The target is the HTH-type transcriptional repressor YtrA from Sedimentisphaera.

Target sequence: MIINIDTHSGIPIYRQITGEIKNLILSGTLTAGEQMPSVRELSAQLRVNPMTVSKAYSNLEMEGFFERRRGVGMFVNPQSEELREENGEQIIKDSLKSTVSRARSFGISKAELARIVQNLYESYSKGENDE

Starting minibinder sequence: SDEYEELMRELFRAREKFMNNEYESAEAFIDEIERLVKELEAFGEDDEIVNAFAEMLDKYKKHGEDYFASDEFFDFLMVYNKYEDKYLNQ

Backbone model:
Amino acid sequence: MIINIDTHSGIPIYRQITGEIKNLILSGTLTAGEQMPSVRELSAQLRVNPMTVSKAYSNLEMEGFFERRRGVGMFVNPQSEELREENGEQIIKDSLKSTVSRARSFGISKAELARIVQNLYESYSKGENDE
Amino acid sequence: SDEYEELMRELFRAREKFMNNEYESAEAFIDEIERLVKELEAFGEDDEIVNAFAEMLDKYKKHGEDYFASDEFFDFLMVYNKYEDKYLNQ
């Protein structure tokens, strides 16, 4: 499982973790019913305080992405497939907020940003990563 | 009660700072939380979230940092999450 954390971004670390995990669930990389790494395993992997991982897991449980099984661990909620199908647009919108803000701060125009997004989208459709 | 509300906001801000690595150690965080909880308890209010933080302190003292990965800490977080918007969003 690959989770990218930027400790210098100003975004709270636990929010970065929740965002990355949501992306993995909604892309299908993490599947319904899958057991997550323990708090200790993930905190060691990411080099963050265990409290931070516990907060991220707690938020994901509260939002319906995780099911906690006491004494066993944390699991991707079996209903996450419905969440993926029903909430995709809103989740993409939420993911894009920081990108739009940063683009504005760099002076990138609305039209240029739209063109960048379109080009990126088309690159995945045409297998650019193979290139 | 303005003083009480400000102490409460300090309590929640301290936890946010710890989760962002803004304390030198877990001990520094716990020392600040202990001070704030004692000040809040001195008001004599029977407050669910103040009691939850007091229990967190007791569990940390008994179990150390292992507590933060425990089911008991998730139980604390369920209470914390109920009050988070009130005291962090102003």

All structures and changes in binding described here were predicted computationally, and none was measured in the lab.

## Round 1

Changing binder Glu84 to Met put the design far behind the starting sequence in the prediction. Glu84, on helix 5, had formed a salt bridge with target Lys55. The uncharged methionine only grazed Lys55 and Met62, and binder Leu77 also lost contact with the lysine, suggesting that the charge pair helped seat this helix.

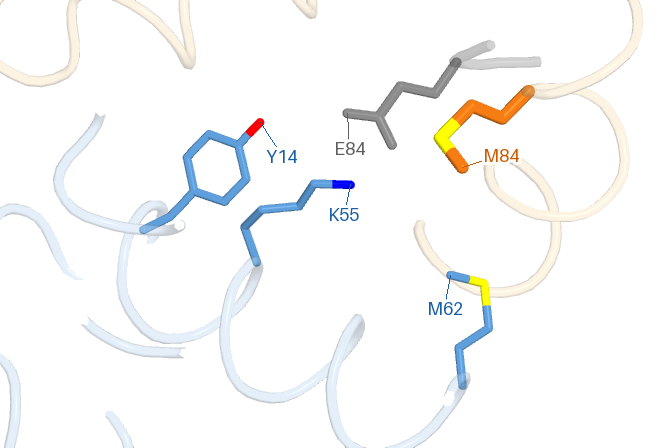
Glu84 to Met, with the old side chain in gray, the new one in orange, and target Tyr14, Lys55 and Met62 in blue. The close-ups each come from a single predicted structure, whose polar contacts are dashed; the description keeps to bonds found in a majority of the models.

## Round 2

Phe74 to Leu and Asp75 to Asn, both on binder helix 5, were together predicted to diminish binding greatly. The phenylalanine had lain against target Val39, Ser54, Tyr57, Ser58, Arg68 and Met74, whereas leucine reached only Ser54 and Arg68. Asn75 replaced salt bridges to target Arg68 and Arg70 with a hydrogen bond to Arg68, and binder Asp71 let go of both arginines. Lost packing and lost charge could each have contributed.

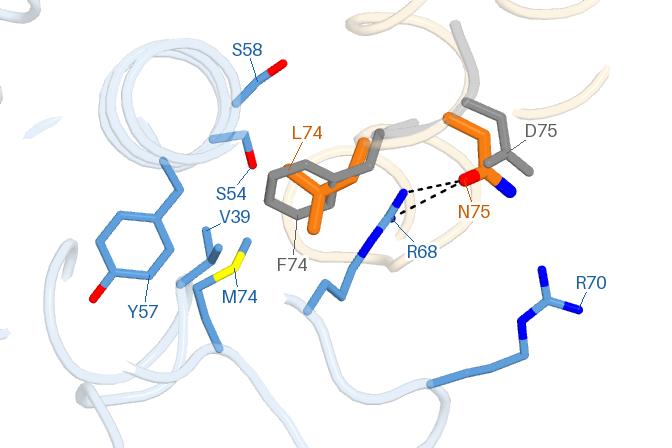
Phe74 to Leu and Asp75 to Asn, with target residues including Val39, Tyr57, Arg68 and Arg70.

## Round 3

With Asn21 to Gln and Phe73 to Val, the binder came out ahead in the prediction and became the working design. In the loop after helix 1, Asn21 had brushed target Ile13, while the longer glutamine lightly met Arg47, Val48 and Asn49. On helix 5, Phe73 had rested against target Met51 and Ser54, but valine only skimmed Ser54.

Binder Ala69 shifted from target Val39 to Arg40 and Pro50, and binder Phe68 lost its backbone hydrogen bond to Ser54. A smaller residue at 73 may have let the binder settle differently, but neither substitution was tested alone.

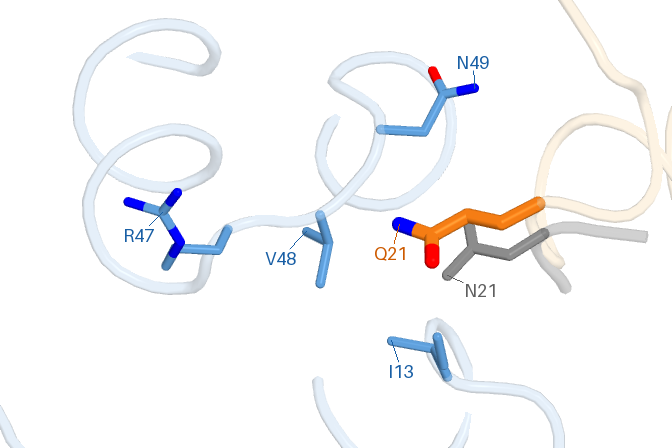
Asn21 to Gln, with target Ile13, Arg47, Val48 and Asn49.

## Round 4

Glu45 to Ile left the prediction about level with the working design and was not kept. Neither side chain at this binder loop position made lasting contact with the target.

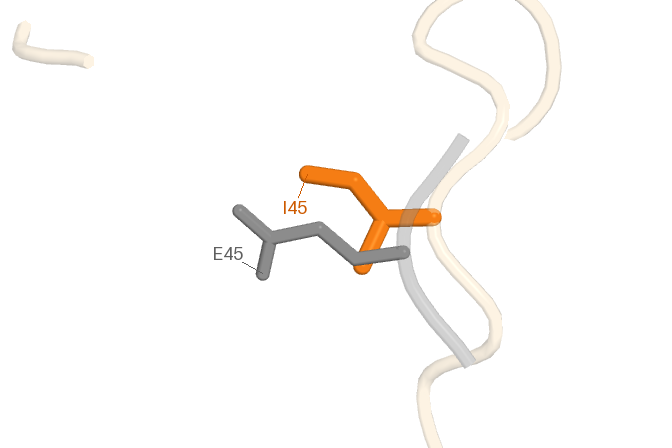
Glu45 to Ile, with no target residue close enough to be drawn.

## Round 5

The binder ranked lower with Phe74 to Met. Methionine still met target Ser54, Tyr57, Ser58 and Arg68, but no longer Val39 or the target's own Met74. Other contacts shifted too, with binder Glu16 gaining a hydrogen bond to target Tyr14 and binder Phe29 leaving Met51. As a lone substitution, it suggested that a broad aromatic ring fills this partly hydrophobic site better than a flexible chain.

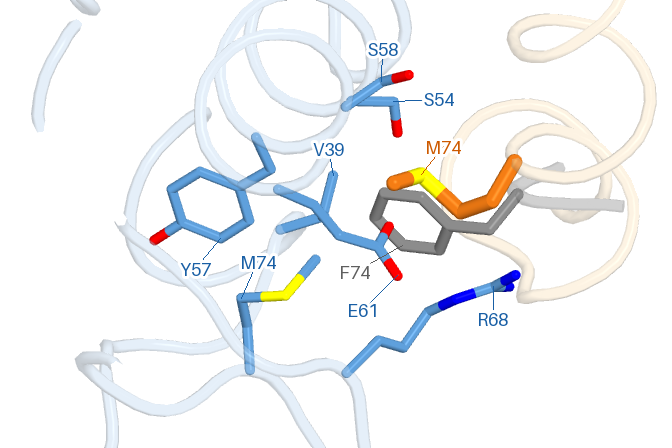
Phe74 to Met, with target residues including Val39, Tyr57, Arg68 and Met74.

## Round 6

Glu6 to Arg and Leu57 to Ile made no appreciable difference to predicted binding, and neither was retained. These positions, on binder helices 1 and 3, stayed off the interface before and after.

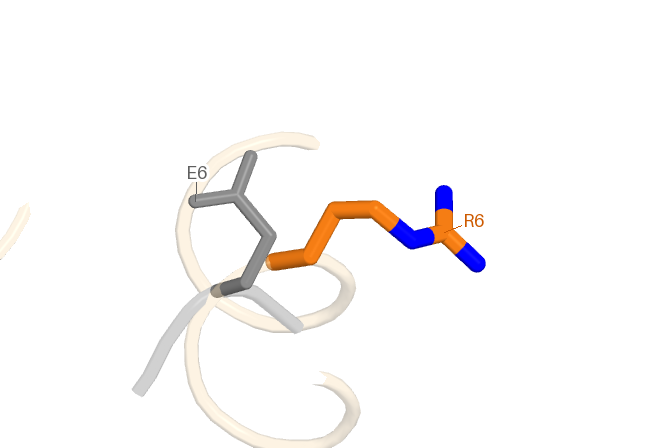
Glu6 to Arg, with no target residue near enough to show.

## Round 7

After Glu41 to Gln, the binder ranked about the same, so the working design stood. This helix 2 position did not engage the target with or without its charge. Binder Glu16 settled more closely against target Tyr14, to no evident benefit.

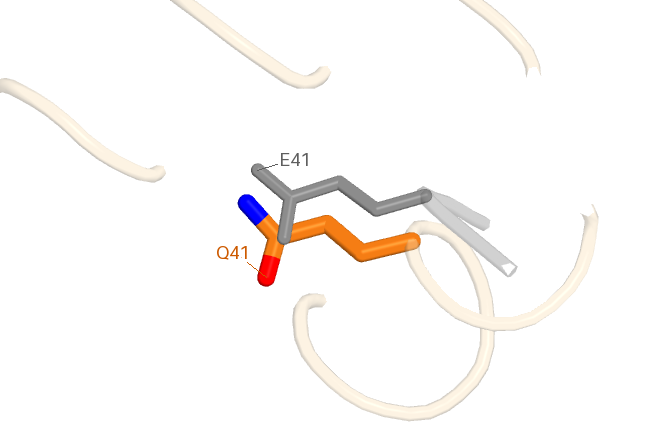
Glu41 to Gln, with no target residue within drawing range.

## Round 8

Arg13 to Gln was also neutral in the prediction and was set aside. Although binder helix 1 supplied much of the interface, neither arginine nor glutamine at this position held a contact with the target.

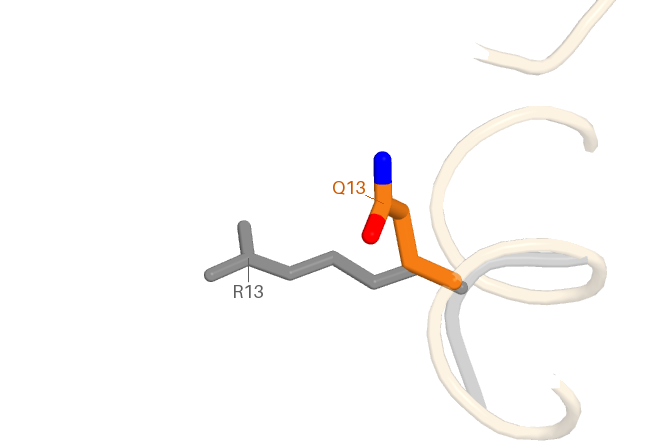
Arg13 to Gln, with no target residue close enough to appear.

## Round 9

Combining Gln21 to Glu with Val73 to Leu left the binder far behind in the prediction. Glu21 traded the glutamine's light contacts for a hydrogen bond to the backbone of target Asn49, while binder Phe18 lost its own backbone hydrogen bond to that residue. Leu73 reached target Met51 and Ser54, as the original phenylalanine had, and the Phe68 bond to Ser54 returned.

The contacts alone did not explain so large a drop. The added charge at 21 or the renewed bulk at 73 may have been responsible.

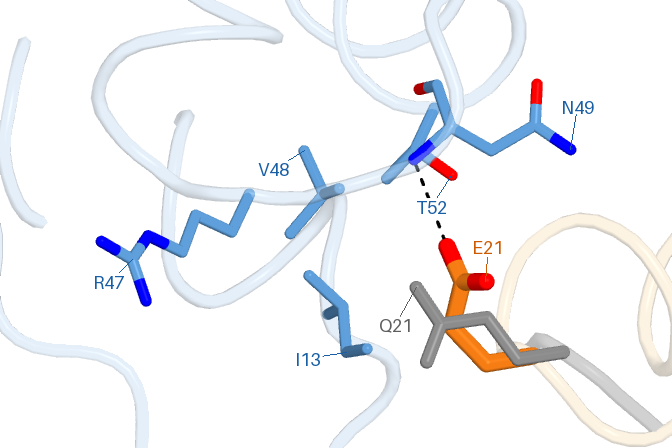
Gln21 to Glu, with target Ile13, Arg47, Val48, Asn49 and Thr52.

## Round 10

Val73 to Thr and Leu77 to Glu, both on binder helix 5, were predicted to diminish binding. Threonine added a hydrogen bond to target Ser54, and Glu77 lay against Ser54, Lys55 and Ser58 just as leucine had, without forming a salt bridge to the lysine. Binder Phe74 lost target Ser58, and binder Asp71 lost its salt bridge to Arg68. Burying polar groups, especially an unpaired carboxylate, may have cost more than the new bond returned.

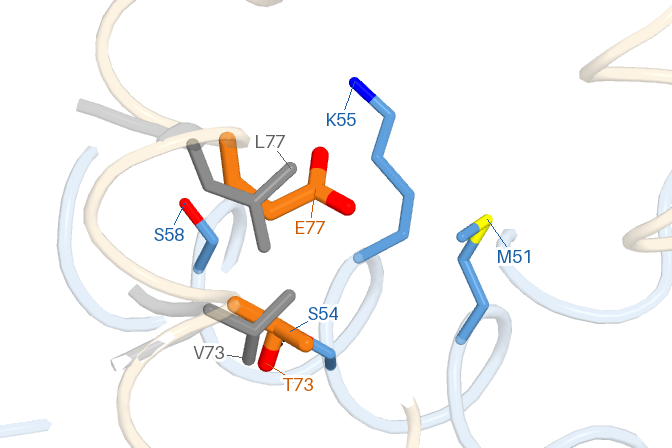
Leu77 to Glu and Val73 to Thr, with target Met51, Ser54, Lys55 and Ser58.

## Round 11

The pair Glu16 to Trp and Met19 to Leu, on binder helix 1, ranked lower than the working design. Tryptophan covered target Pro12 and Tyr14, where glutamate had only grazed Tyr14. Leu19 kept the methionine's contacts with target Tyr14, Met51 and Lys55, but lost both the packing and the backbone hydrogen bond with Thr52. Binder Phe18 also lost its bond to Asn49. The branched leucine may have fitted less well, though the tryptophan could not be ruled out.

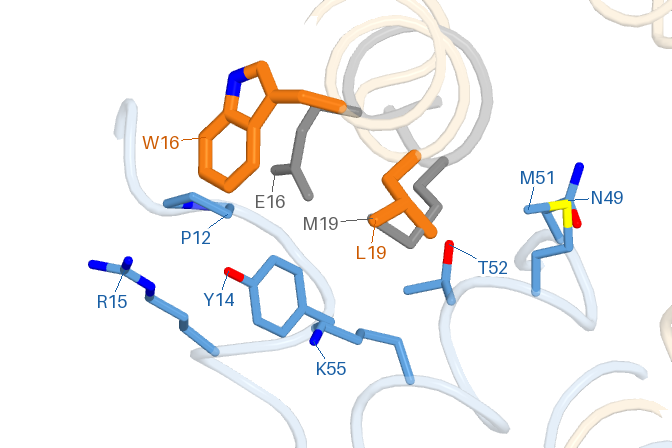
Met19 to Leu and Glu16 to Trp, with target residues including Pro12, Tyr14, Met51 and Thr52.

## Round 12

A binder carrying Asp71 to Lys and Phe74 to Gln came out far behind in the prediction. It could not be placed reliably on the target, so its new contacts were unknown. Asp71 had paired with target Arg68, and Phe74 had filled the adjacent site. Putting a positive charge near the arginine while replacing the ring with a polar amide plausibly undermined that whole patch.

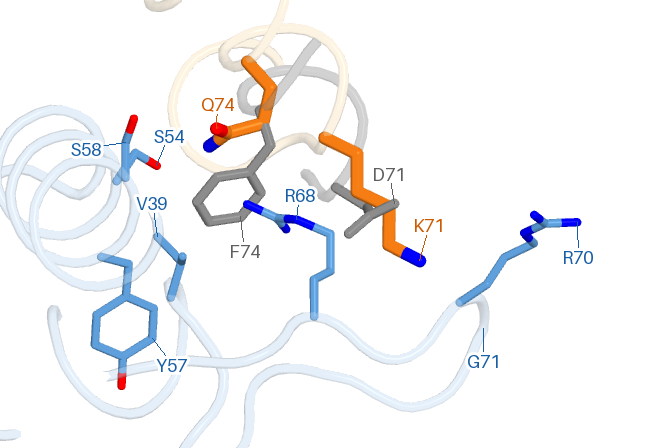
Phe74 to Gln and Asp71 to Lys, with target residues including Val39, Tyr57, Arg68 and Arg70.

## Round 13

Phe18 to Tyr with Asp75 to Glu ranked about level and was not carried forward. Tyrosine preserved the phenylalanine's contacts with target Asn49 and Met51, including the backbone hydrogen bond. Glu75 lost the salt bridges to target Arg68 and Arg70, while binder Gln21 drew closer to Ile13, Val48 and Asn49. Either those bridges mattered little or gains elsewhere offset them.

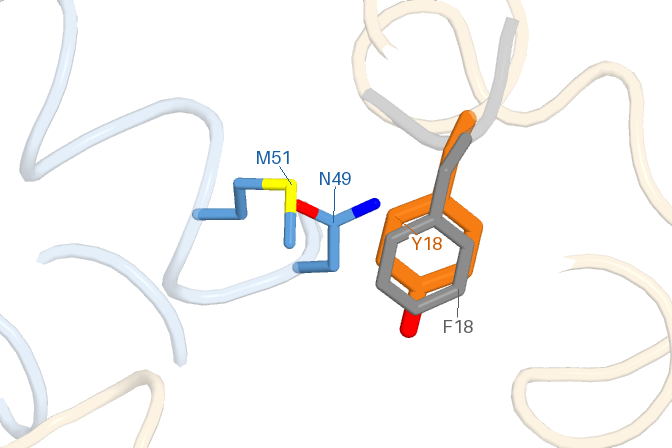
Phe18 to Tyr, with target Asn49 and Met51.

## Round 14

Glu84 to Phe was predicted to diminish binding. The ring leaned against target Lys55 but could not replace the salt bridge. As with methionine in round 1, a hydrophobic residue seemed a poor substitute for the acid at this binder position.

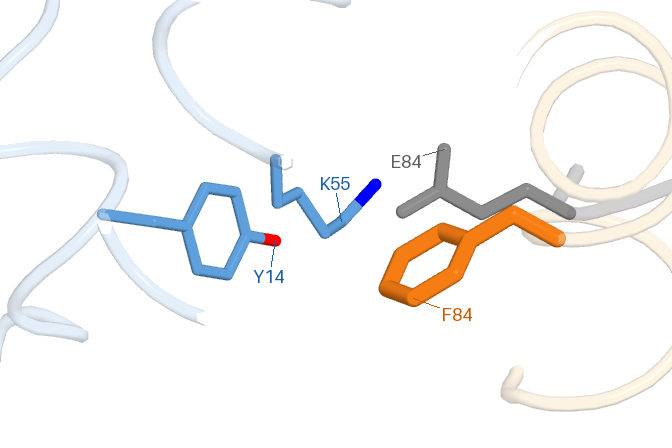
Glu84 to Phe, with target Tyr14 and Lys55.

## Round 15

Predicted binding held steady with Asp66 to Asn, and the working design kept its aspartate. On binder helix 4, the salt bridge to target Arg40 gave way to a faint contact. This charge pair apparently mattered less than the one at Lys55.

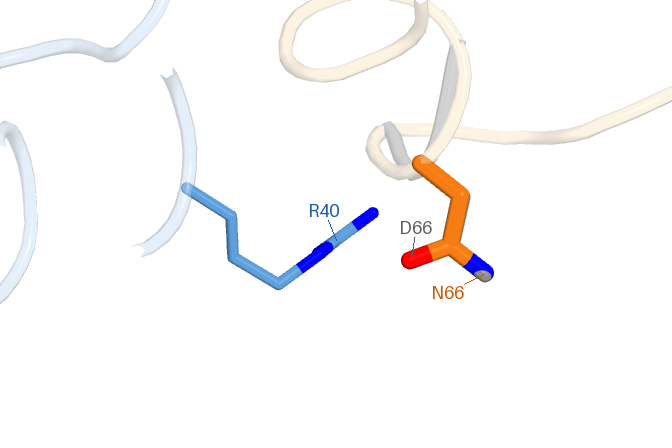
Asp66 to Asn, with target Arg40.

## Round 16

Phe18 to Leu and Gln21 to Asn together put the binder behind in the prediction. Leucine still met target Asn49 and Met51 but lacked the backbone hydrogen bond to Asn49. The shorter Asn21 brushed target Ile13, Arg47 and Asn49 and no longer reached Val48. Both smaller side chains may have fitted this region more loosely, but their effects could not be separated.

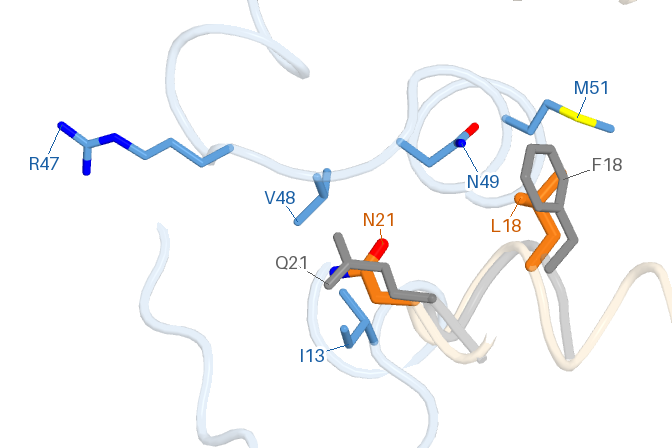
Phe18 to Leu and Gln21 to Asn, with target Ile13, Arg47, Val48, Asn49 and Met51.

## Round 17

Arg15 to Leu was predicted to boost binding and was adopted into the working design. Both side chains on binder helix 1 lay against target Met51. Leucine probably offered the methionine a better hydrophobic partner, while removing a positive charge from the vicinity of target Lys55.

Binder Glu16 gained a hydrogen bond to target Tyr14, and Gln21 closed on Val48. The Phe18 backbone bond to Asn49 disappeared, as did the contacts of binder Phe29 with Met51 and Ala69 with Pro50, so these were apparently dispensable.

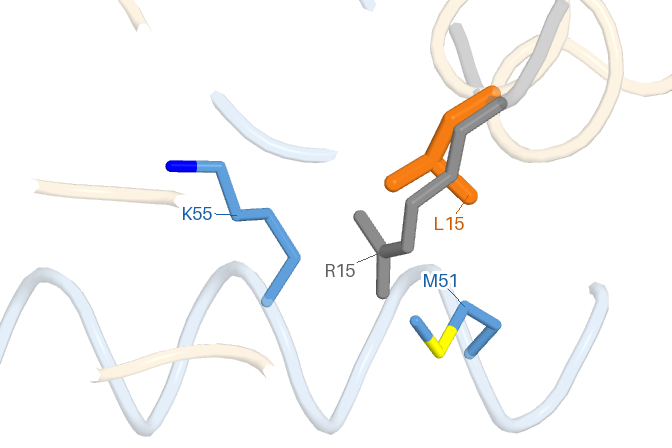
Arg15 to Leu, with target Met51 and Lys55.

## Round 18

Glu16 to Leu and Asp71 to His ranked about the same as the new working design and were not kept. Leu16 exchanged the hydrogen bond to target Tyr14 for nonpolar contact with Pro12 and Tyr14. His71 lost the aspartate's hydrogen bond to the backbone of target Gly71 and only skimmed Arg68 and Arg70. Neither bond appeared essential, although opposing effects could have cancelled.

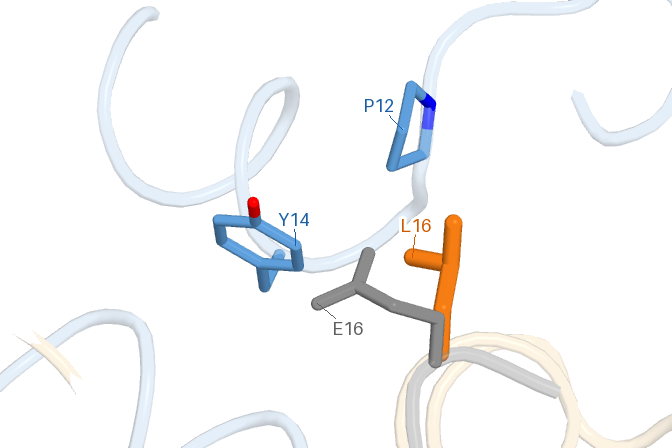
Glu16 to Leu, with target Pro12 and Tyr14.

## The resulting design

The best design carried Arg15 to Leu, Asn21 to Gln and Phe73 to Val. It ranked far higher than the starting binder, and its interface was predicted with confidence.

Final sequence: SDEYEELMRELFRALEKFMNQEYESAEAFIDEIERLVKELEAFGEDDEIVNAFAEMLDKYKKHGEDYFASDEVFDFLMVYNKYEDKYLNQ

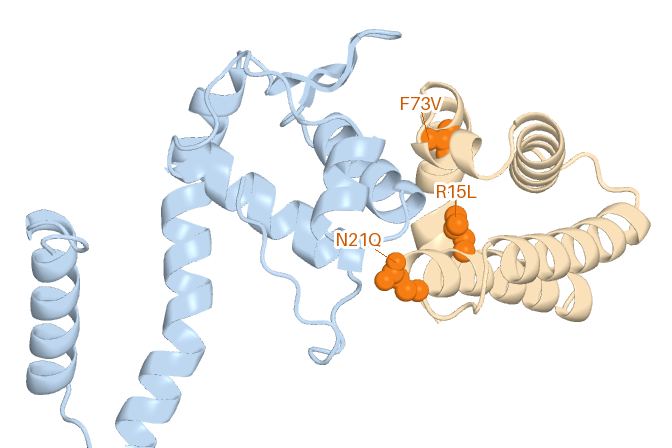
The final complex, with the target in pale blue, the binder in pale orange and the substituted side chains as orange spheres.

## What the predictions favored

Binder helices 1 and 5 carried most of the interface. The predictions favored a hydrophobic surround for target Met51, supplied by binder Leu15, Phe18, Met19, Phe68, Val73, Phe76 and Leu77, with leucine preferred over arginine at 15. They also favored an aromatic ring at binder position 74, spanning target Val39, Tyr57 and Met74, and an acid at 84 to pair with target Lys55. In the final model, binder Asn81 also hydrogen-bonded to Lys55 and Ser58, and Asn20 to the backbone of target Ile13.

Evidence from paired substitutions was less certain, but pointed to an aromatic residue at binder position 18, methionine at 19, glutamine at 21, a small nonpolar residue at 73 and leucine at 77. The acids at 66, 71 and 75 seemed more tolerant of change, and substitutions away from the interface made little difference.

The clearest changes to avoid were replacing the ring at 74 and making 84 hydrophobic. An acid at 21 or 77 and a lysine at 71 each appeared only in pairs that ranked lower.